Researcher: The starting design is a nanobody against the FCP1 homology domain of TIM50, a mitochondrial import translocase subunit from Gibberella zeae.

The target is: TFERPYTLCLSLDDLLIHSEWTREHGWRIAKRPGVDYFIRYLSQYYELVLFTTTPYATGEPVMRKLDPFRLILWPLYREATKFEDGEIVKDLSYLNRDLSKVIIIDTKAKHVRNQPDNAIILDPWKGDKDDKNLVNLIPFLEYI

The nanobody is: EVQLVESGGGLVQAGGSLRLSCVASGITVSKTFLAWYRQPPGNERDWVATIWRKRTGYADSVKGRFTVSRDNAKNTLYLQMNSLEPEDTATYYCWDNRHNIWGQGTLVTVSS

Predicted complex (target, then binder):
Amino acid sequence: TFERPYTLCLSLDDLLIHSEWTREHGWRIAKRPGVDYFIRYLSQYYELVLFTTTPYATGEPVMRKLDPFRLILWPLYREATKFEDGEIVKDLSYLNRDLSKVIIIDTKAKHVRNQPDNAIILDPWKGDKDDKNLVNLIPFLEYI
Amino acid sequence: EVQLVESGGGLVQAGGSLRLSCVASGITVSKTFLAWYRQPPGNERDWVATIWRKRTGYADSVKGRFTVSRDNAKNTLYLQMNSLEPEDTATYYCWDNRHNIWGQGTLVTVSS
Repeated sequence: TFERPYTLCLSLDDLLIHSEWTREHGWRIAKRPGVDYFIRYLSQYYELVLFTTTPYATGEPVMRKLDPFRLILWPLYREATKFEDGEIVKDLSYLNRDLSKVIIIDTKAKHVRNQPDNAIILDPWKGDKDDKNLVNLIPFLEYI
Repeated sequence: EVQLVESGGGLVQAGGSLRLSCVASGITVSKTFLAWYRQPPGNERDWVATIWRKRTGYADSVKGRFTVSRDNAKNTLYLQMNSLEPEDTATYYCWDNRHNIWGQGTLVTVSS
């Protein structure tokens, strides 16, 4: 047998990217500062999973641009979420992993309410180019 | 509005101890990913310790000497620093990951 690595689940919208509608250019997507390094570096220590409420059709093209080397190997879109009590839930039991080795980073606590102790919750990123929040998480994530 | 206020810094001889405090308002420390960072003179901020849920983590340079903890009734984060060395001289900051808020910092100077 072999030991599975720790699993790190990442939301997409307002965590890794920020989308804005403009009249001049339509939807424009900005990458959160440090996201490329975050993904590349932590892929060495974690199984990276995308767990987003974005539909596949919308999210897959974004992920092709954001993660061109496919370091986030397990993409889960809206179609993989559950509905419970009228709300979307990202249920970590779906991963079939030892939950003591699973972390999810998200901006909406209600979406991770089935396993709140596994969640690091951040306020939505709204395009601040000086944001260092992802990079500042790396030391602790590497520690465990 | 989230505010973090550090205190407890000062001048201490090598081998001594200090306890830093970070009083939080606008968050609940027991539910928040909170960390201590430090910025040595002329250098970048370095991670020191984190407390999140039931987990704590420490930078190699402070492991075994520093302890992060919290008091939920006082909504306060602590950093107990023992066996201080001159290289621990820095401004120490607490950080609320969720809101990306830093305190203003408290200076620790360790003399030989």

How does it sit?

Modeller: The structures, and the effect of every edit, come from computed predictions rather than measurements. Numbering runs sequentially along each chain, without an antibody scheme.

The binder's Phe33 in CDR1, Trp47 in the framework, and Thr50 and Trp52 in CDR2 cover a hydrophobic patch around the target's Phe140. Its Tyr37, Arg53 and Arg55 hydrogen-bond to target backbone. CDR3 lies against the target's Ile121 to Asp123 and the helix bearing Asn133, Asn136 and Leu137. This design is our first incumbent, meaning the best so far, on which each variant is built.

Researcher: What happens with tyrosine in place of Arg98?

Modeller: In CDR3, Arg98 rests against the target's Ile121 and Leu122 and holds Asp123 through a salt bridge and a backbone-to-backbone hydrogen bond. The variant ranks worse. The nanobody shifts, with the tyrosine bonding to the backbone of the target's Ala109, while binder residues Phe33, Tyr37 and Trp47 lose contacts. The new pose probably sacrifices more than it gains.

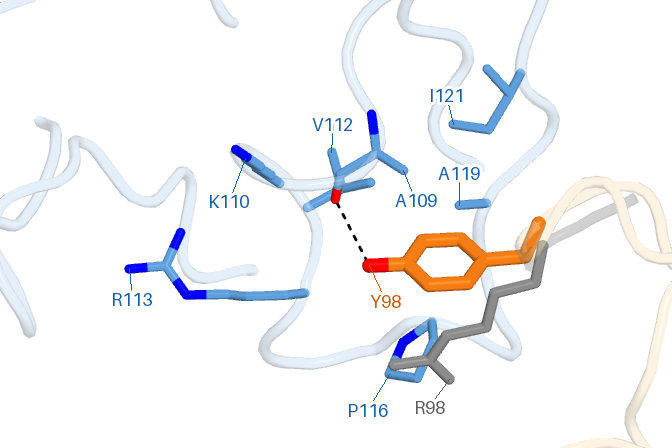
Tyrosine (orange) in place of Arg98 (gray), with the old binder laid onto the new pose near target residues Ala109, Val112 and Ile121 (blue). Dashes in these pictures mark polar contacts in a single prediction; the text counts only contacts that most of the models share.

Researcher: And tryptophan in place of Asn97, together with valine in place of Arg98?

Modeller: Asn97 touches the target's Leu122 and Leu137 and hydrogen-bonds to Asn133 through both backbone and side chain; Arg98 holds the target's Asp123. The pair ranks far worse, and no reliable pose emerges. Crowding by tryptophan or loss of the salt bridge could be responsible, but the effects cannot be separated.

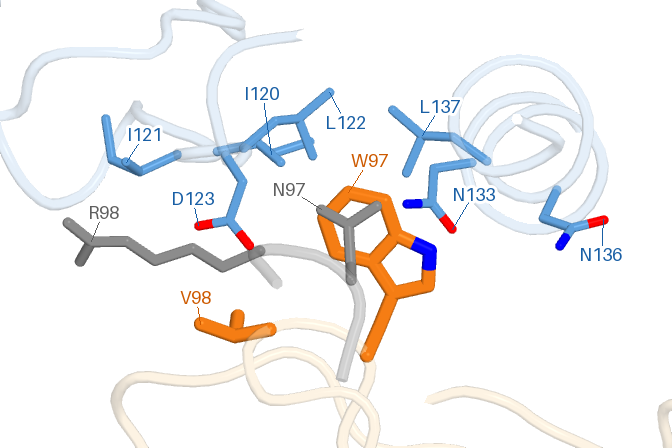
Tryptophan in place of Asn97 and valine in place of Arg98, near target residues Leu122, Asp123 and Asn133.

Researcher: What about just aspartate in place of Asn97?

Modeller: That turns the amide bonded to the target's Asn133 into a similarly sized carboxylate. Predicted affinity decreases sharply, and the nanobody's placement becomes uncertain. A negative charge may be costly to bury beside the target's leucines.

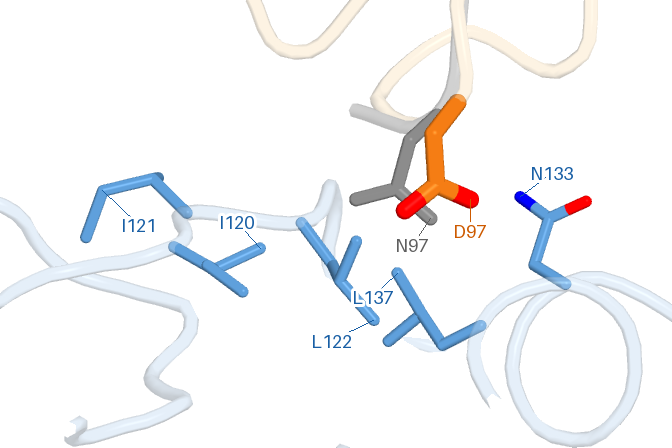
Aspartate in place of Asn97, near target residues Leu122, Asn133 and Leu137.

Researcher: How does arginine in place of Trp95 fare?

Modeller: Trp95, in CDR3, lies against the target's helical Asn133 and Asn136. The edit is computed to be strongly unfavorable. There is no trustworthy pose to inspect, but a flexible, charged chain is probably a poor substitute for a broad ring covering that helix.

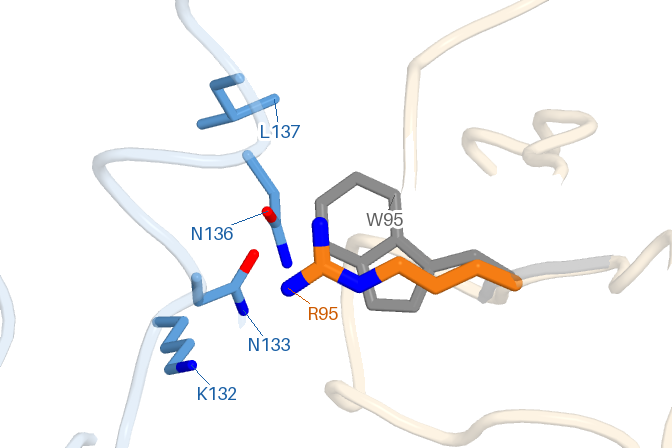
Arginine in place of Trp95, laid onto the earlier pose beside target residues Asn133 and Asn136.

Researcher: And leucine in place of Arg98?

Modeller: The arginine offers both packing against the target's Ile121 and Leu122 and a charge for Asp123. Leucine is expected to hurt badly, leaving no dependable pose. Hydrophobic character alone apparently cannot replace what arginine supplies.

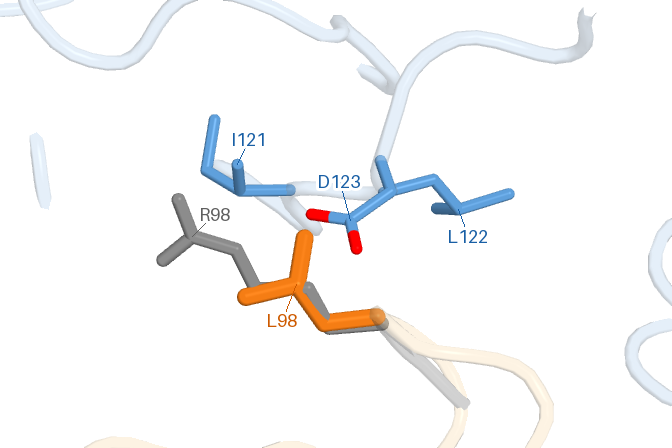
Leucine in place of Arg98, laid onto the earlier pose beside target residues Ile121, Leu122 and Asp123.

Researcher: What about methionine in place of Thr56 with serine in place of Tyr58?

Modeller: Both sit in CDR2 at the interface's edge, Thr56 grazing the target's Phe140 and Tyr143, and Tyr58 only the latter. The variant ranks better and becomes the incumbent. The new side chains make equally faint contact, so the contacts don't explain the gain, and neither edit can be credited alone.

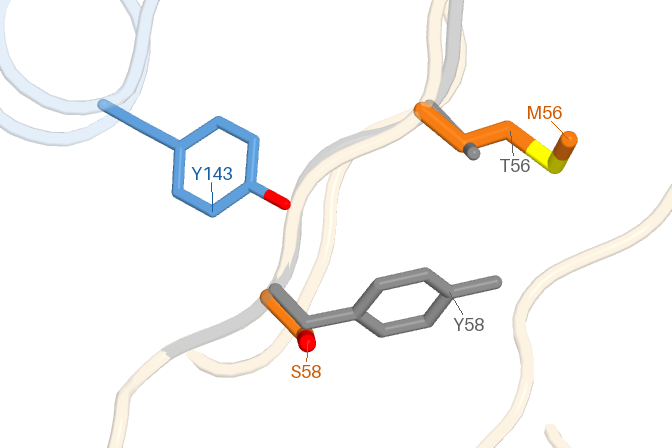
Methionine in place of Thr56 and serine in place of Tyr58, near the target's Tyr143.

Researcher: On that background, what does tyrosine in place of Arg98 do?

Modeller: Arg98 still lies along the target's Ile121 and Leu122 and pairs with Asp123. This variant ranks far worse, with no convincing placement. Presumably the ring finds no fit here that repays the lost salt bridge.

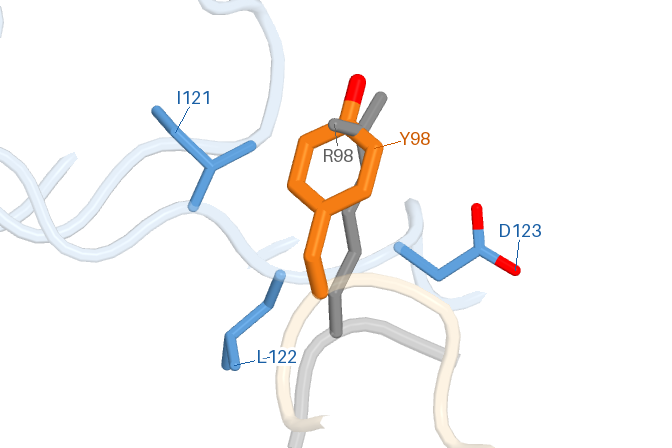
Tyrosine in place of Arg98, near target residues Ile121, Leu122 and Asp123.

Researcher: And isoleucine in place of Gly57?

Modeller: This CDR2 glycine only brushes the target's Phe140 and Tyr143. The edit is predicted to be very harmful. Isoleucine does press against both rings, but the binder's Trp47 loses its contact with the target's Phe140. The added bulk seems to disrupt more valuable packing.

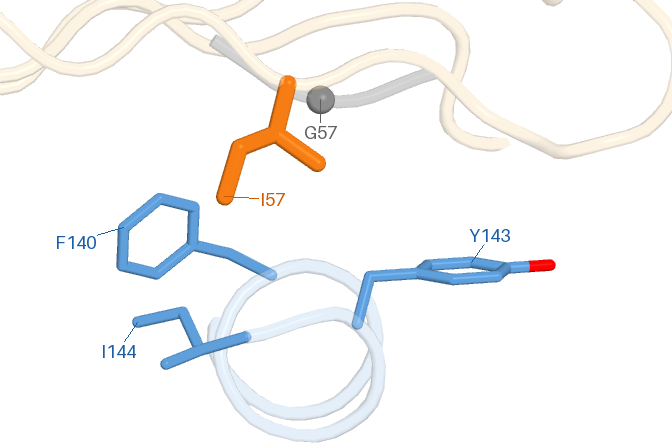
Isoleucine in place of Gly57, near target residues Phe140, Tyr143 and Ile144.

Researcher: What comes of histidine in place of Phe33?

Modeller: Phe33 nestles among the target's Ile120, Leu137 and Phe140. Predicted affinity decreases steeply, and the complex has no settled arrangement. A smaller, polar ring probably suits this oily patch poorly, since burying its nitrogens costs their bonds to water.

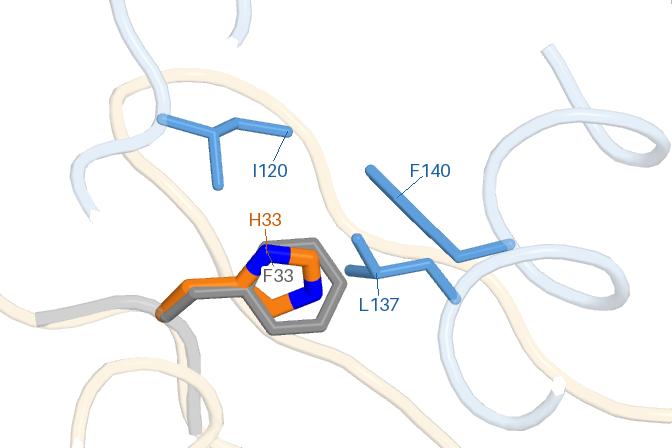
Histidine in place of Phe33, laid onto the earlier pose among target residues Ile120, Leu137 and Phe140.

Researcher: How about glycine in place of Asn97?

Modeller: That removes the side chain touching the target's Leu122 and Leu137 and bonding to Asn133. The edit is expected to help, and it is carried forward. Glycine keeps the backbone hydrogen bond to the target's Asn133, while the binder's Trp52 gains one to the backbone of the target's Ala119. Extra room or flexibility may let the nanobody settle more comfortably.

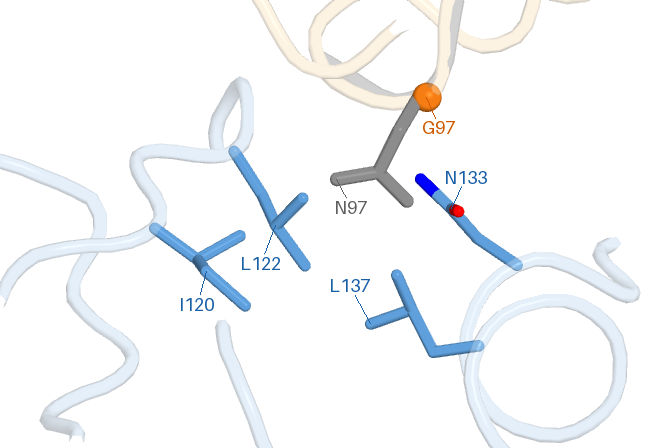
Glycine in place of Asn97, near target residues Leu122, Asn133 and Leu137.

Researcher: What about tyrosine in place of both Phe33 and Thr50?

Modeller: Both touch the target's Phe140, and Phe33 also meets its Ile120 and Leu137. The pair ranks far worse than the incumbent and cannot be placed with confidence. A buried hydroxyl at 33, excess bulk at 50, or both could be the cause.

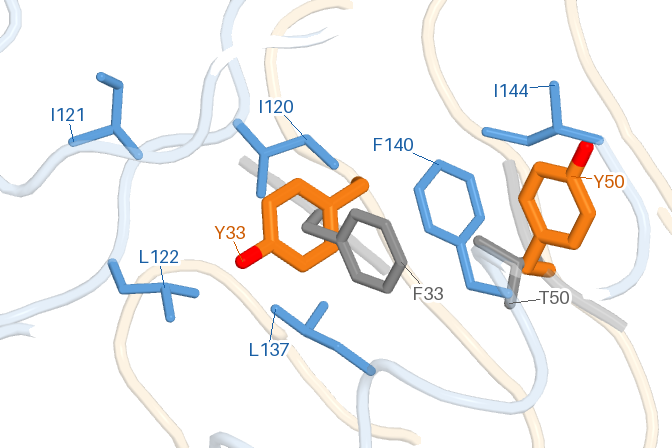
Tyrosine in place of both Phe33 and Thr50, near target residues Ile120, Leu137 and Phe140.

Researcher: And lysine in place of Asn100?

Modeller: Asn100, in CDR3, leans on the target's Asn133. Lysine is computed to be highly unfavorable, and no credible pose results. Despite the target's nearby aspartates, a long, charged side chain may not fit here.

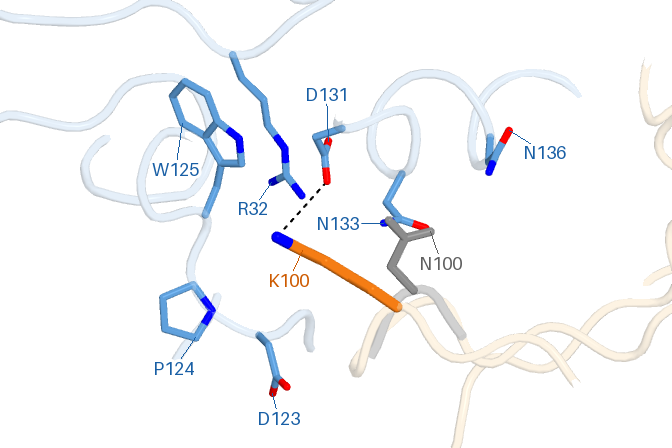
Lysine in place of Asn100, near target residues Asp123, Asp131 and Asn133.

Researcher: What happens with tyrosine in place of Phe33 and leucine in place of Thr50?

Modeller: The original residues both help cover the patch around the target's Phe140. This variant ranks far worse, its pose unresolved. Tyrosine at 33 is common to both pairings, which casts suspicion on its hydroxyl, but each also enlarges residue 50, so neither isolates the cause.

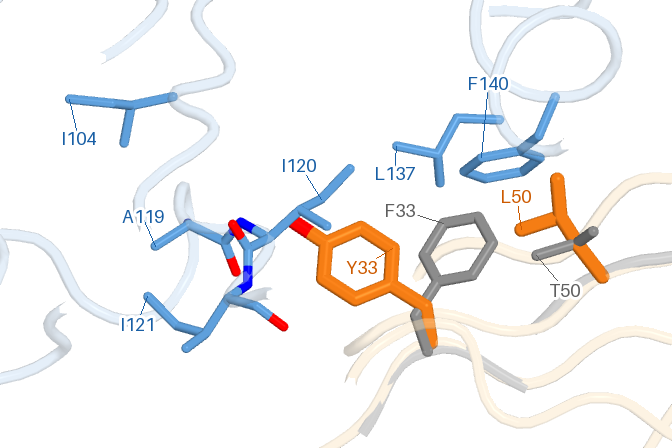
Tyrosine in place of Phe33 and leucine in place of Thr50, laid onto the earlier pose near target residues Ile120, Leu137 and Phe140.

Researcher: How does phenylalanine in place of Asn100 fare?

Modeller: The asparagine contacts only the target's Asn133. Predicted affinity decreases greatly. The ring reaches the target's Leu122 and Asp123 as well, and the binder's Trp95 gains a hydrogen bond to the target's Asn133. However, the binder's Gly97 and Trp52 lose their hydrogen bonds, and its Arg53 leaves the target's Asp117. The larger residue appears to unsettle the wider interface.

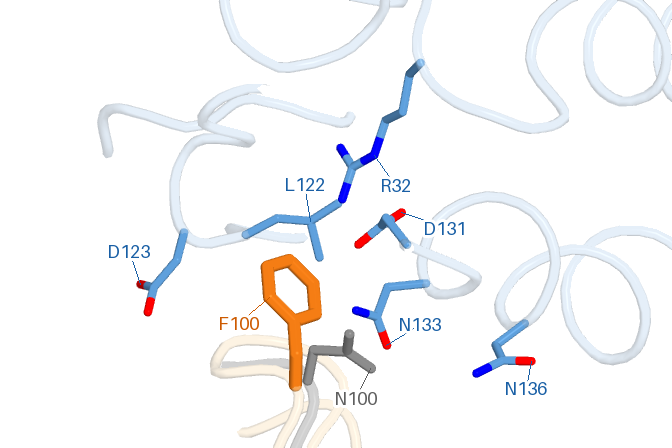
Phenylalanine in place of Asn100, near target residues Leu122, Asp123 and Asn133.

Researcher: What does tyrosine in place of Arg98 do in the present incumbent?

Modeller: Arg98 retains its packing against the target's Ile121 and Leu122 and its bonds to Asp123. Here the variant ranks better and becomes the incumbent. Tyrosine gives up the salt bridge but keeps the backbone pairing with the target's Asp123, lies against Ile120 and Ile121, and hydrogen-bonds to the backbone of Ala119, a bond the binder's Trp52 loses.

Only Gly97 distinguishes this from the previous Tyr98 variant, which ranks far worse than its own parent. The neighbouring glycine plausibly gives the ring the room or backbone freedom to lie along the target's strand.

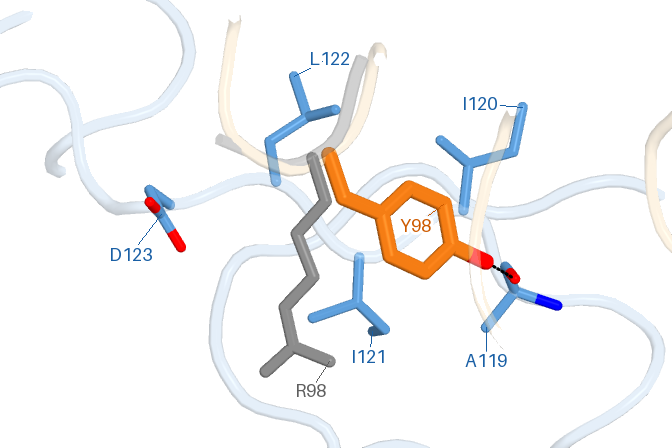
Tyrosine in place of Arg98, beside target residues Ala119 to Asp123.

Researcher: And valine in place of Tyr98?

Modeller: Tyr98 spans the target's strand, from Ala119 across Ile120 and Ile121 to the adjoining Asp123. Valine is expected to hurt considerably. It keeps the backbone bond and the contact with the target's Ile121 but misses Ile120 and Ala119, and the binder's Arg53 also loses its bond to the latter. Valine is probably too short, and it has no hydroxyl to offer.

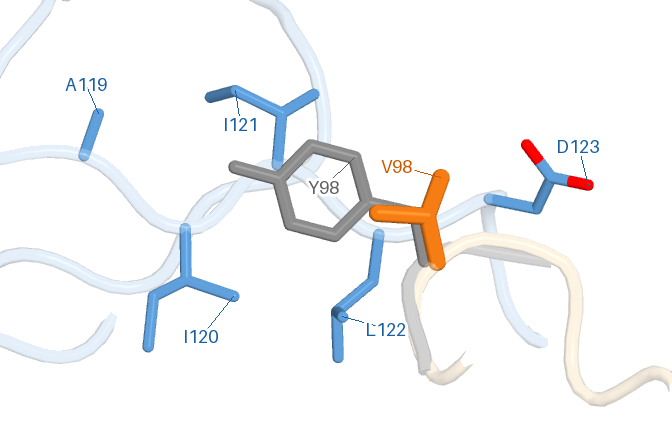
Valine in place of Tyr98, beside target residues Ala119 to Asp123.

Researcher: What about lysine in place of Asn100 on this background?

Modeller: Asn100 still rests on the target's Asn133. The edit is again predicted to be very harmful, with no reliable pose. Together with the phenylalanine result, that suggests the position prefers a compact residue.

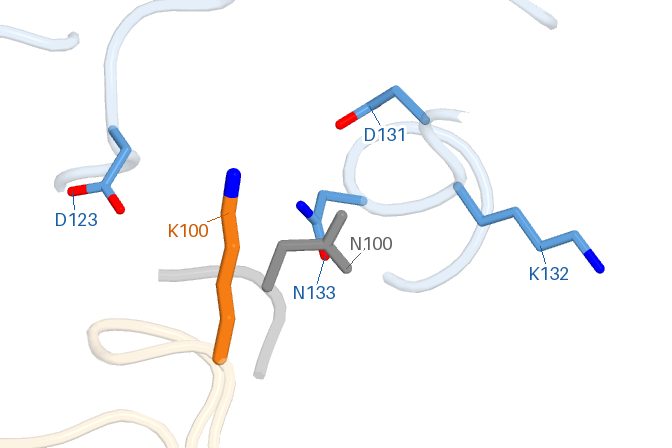
Lysine in place of Asn100, near target residues Asp123, Asp131, Lys132 and Asn133.

Researcher: And methionine in place of Phe33?

Modeller: The ring sits against the target's Ile120, Leu137 and Phe140. The edit is predicted to be harmless, ranking about level, so the incumbent stays. Methionine reaches the same residues, although the binder's Trp95 loses contact with the target's Asn133. A sizeable nonpolar side chain seems to matter more here than aromaticity.

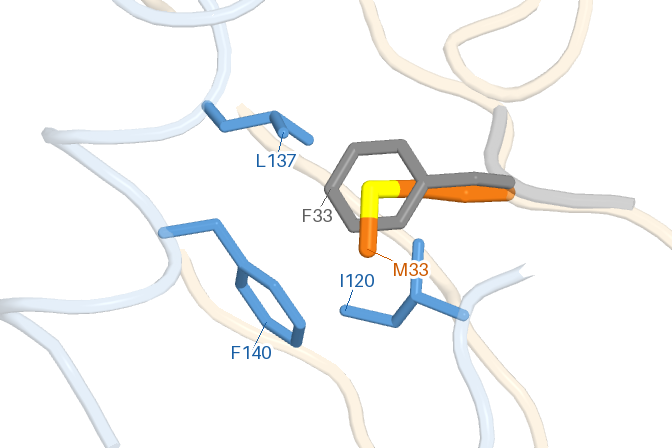
Methionine in place of Phe33, among target residues Ile120, Leu137 and Phe140.

Researcher: Which design is best overall?

Modeller: The one with methionine in place of Thr56, serine in place of Tyr58, glycine in place of Asn97 and tyrosine in place of Arg98. It ranks far better than the start, and its interface is predicted with confidence.

Its sequence is: EVQLVESGGGLVQAGGSLRLSCVASGITVSKTFLAWYRQPPGNERDWVATIWRKRMGSADSVKGRFTVSRDNAKNTLYLQMNSLEPEDTATYYCWDGYHNIWGQGTLVTVSS

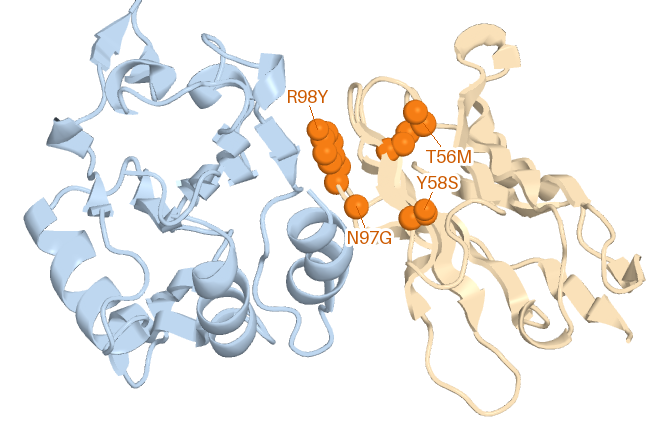
The whole final complex, with the target pale blue, the binder pale orange and the side chains that differ from the start as orange spheres.

Researcher: So what does this target want from a binder?

Modeller: The predictions favor nonpolar cover for the target's Ile120, Leu137 and Phe140, with phenylalanine or methionine at binder position 33, supported by Trp47, Thr50 and Trp52. The binder's Tyr37, Arg53 and Arg55 add hydrogen bonds to target backbone, though no variant tests them.

In CDR3, they favor tryptophan at 95 against the target's helix, glycine at 97 and a compact asparagine at 100. Position 98 depends on its neighbour: arginine ranks best beside Asn97, and tyrosine beside Gly97. Met56 and Ser58 are favored as a pair, for reasons that remain unclear.

They disfavor histidine at 33, tyrosine there combined with a larger residue at 50, arginine at 95, aspartate at 97, leucine or valine at 98, and added bulk at 57 or 100. At those two positions, new contacts come at the expense of existing ones, so the predictions favor side chains that leave the surrounding interface intact.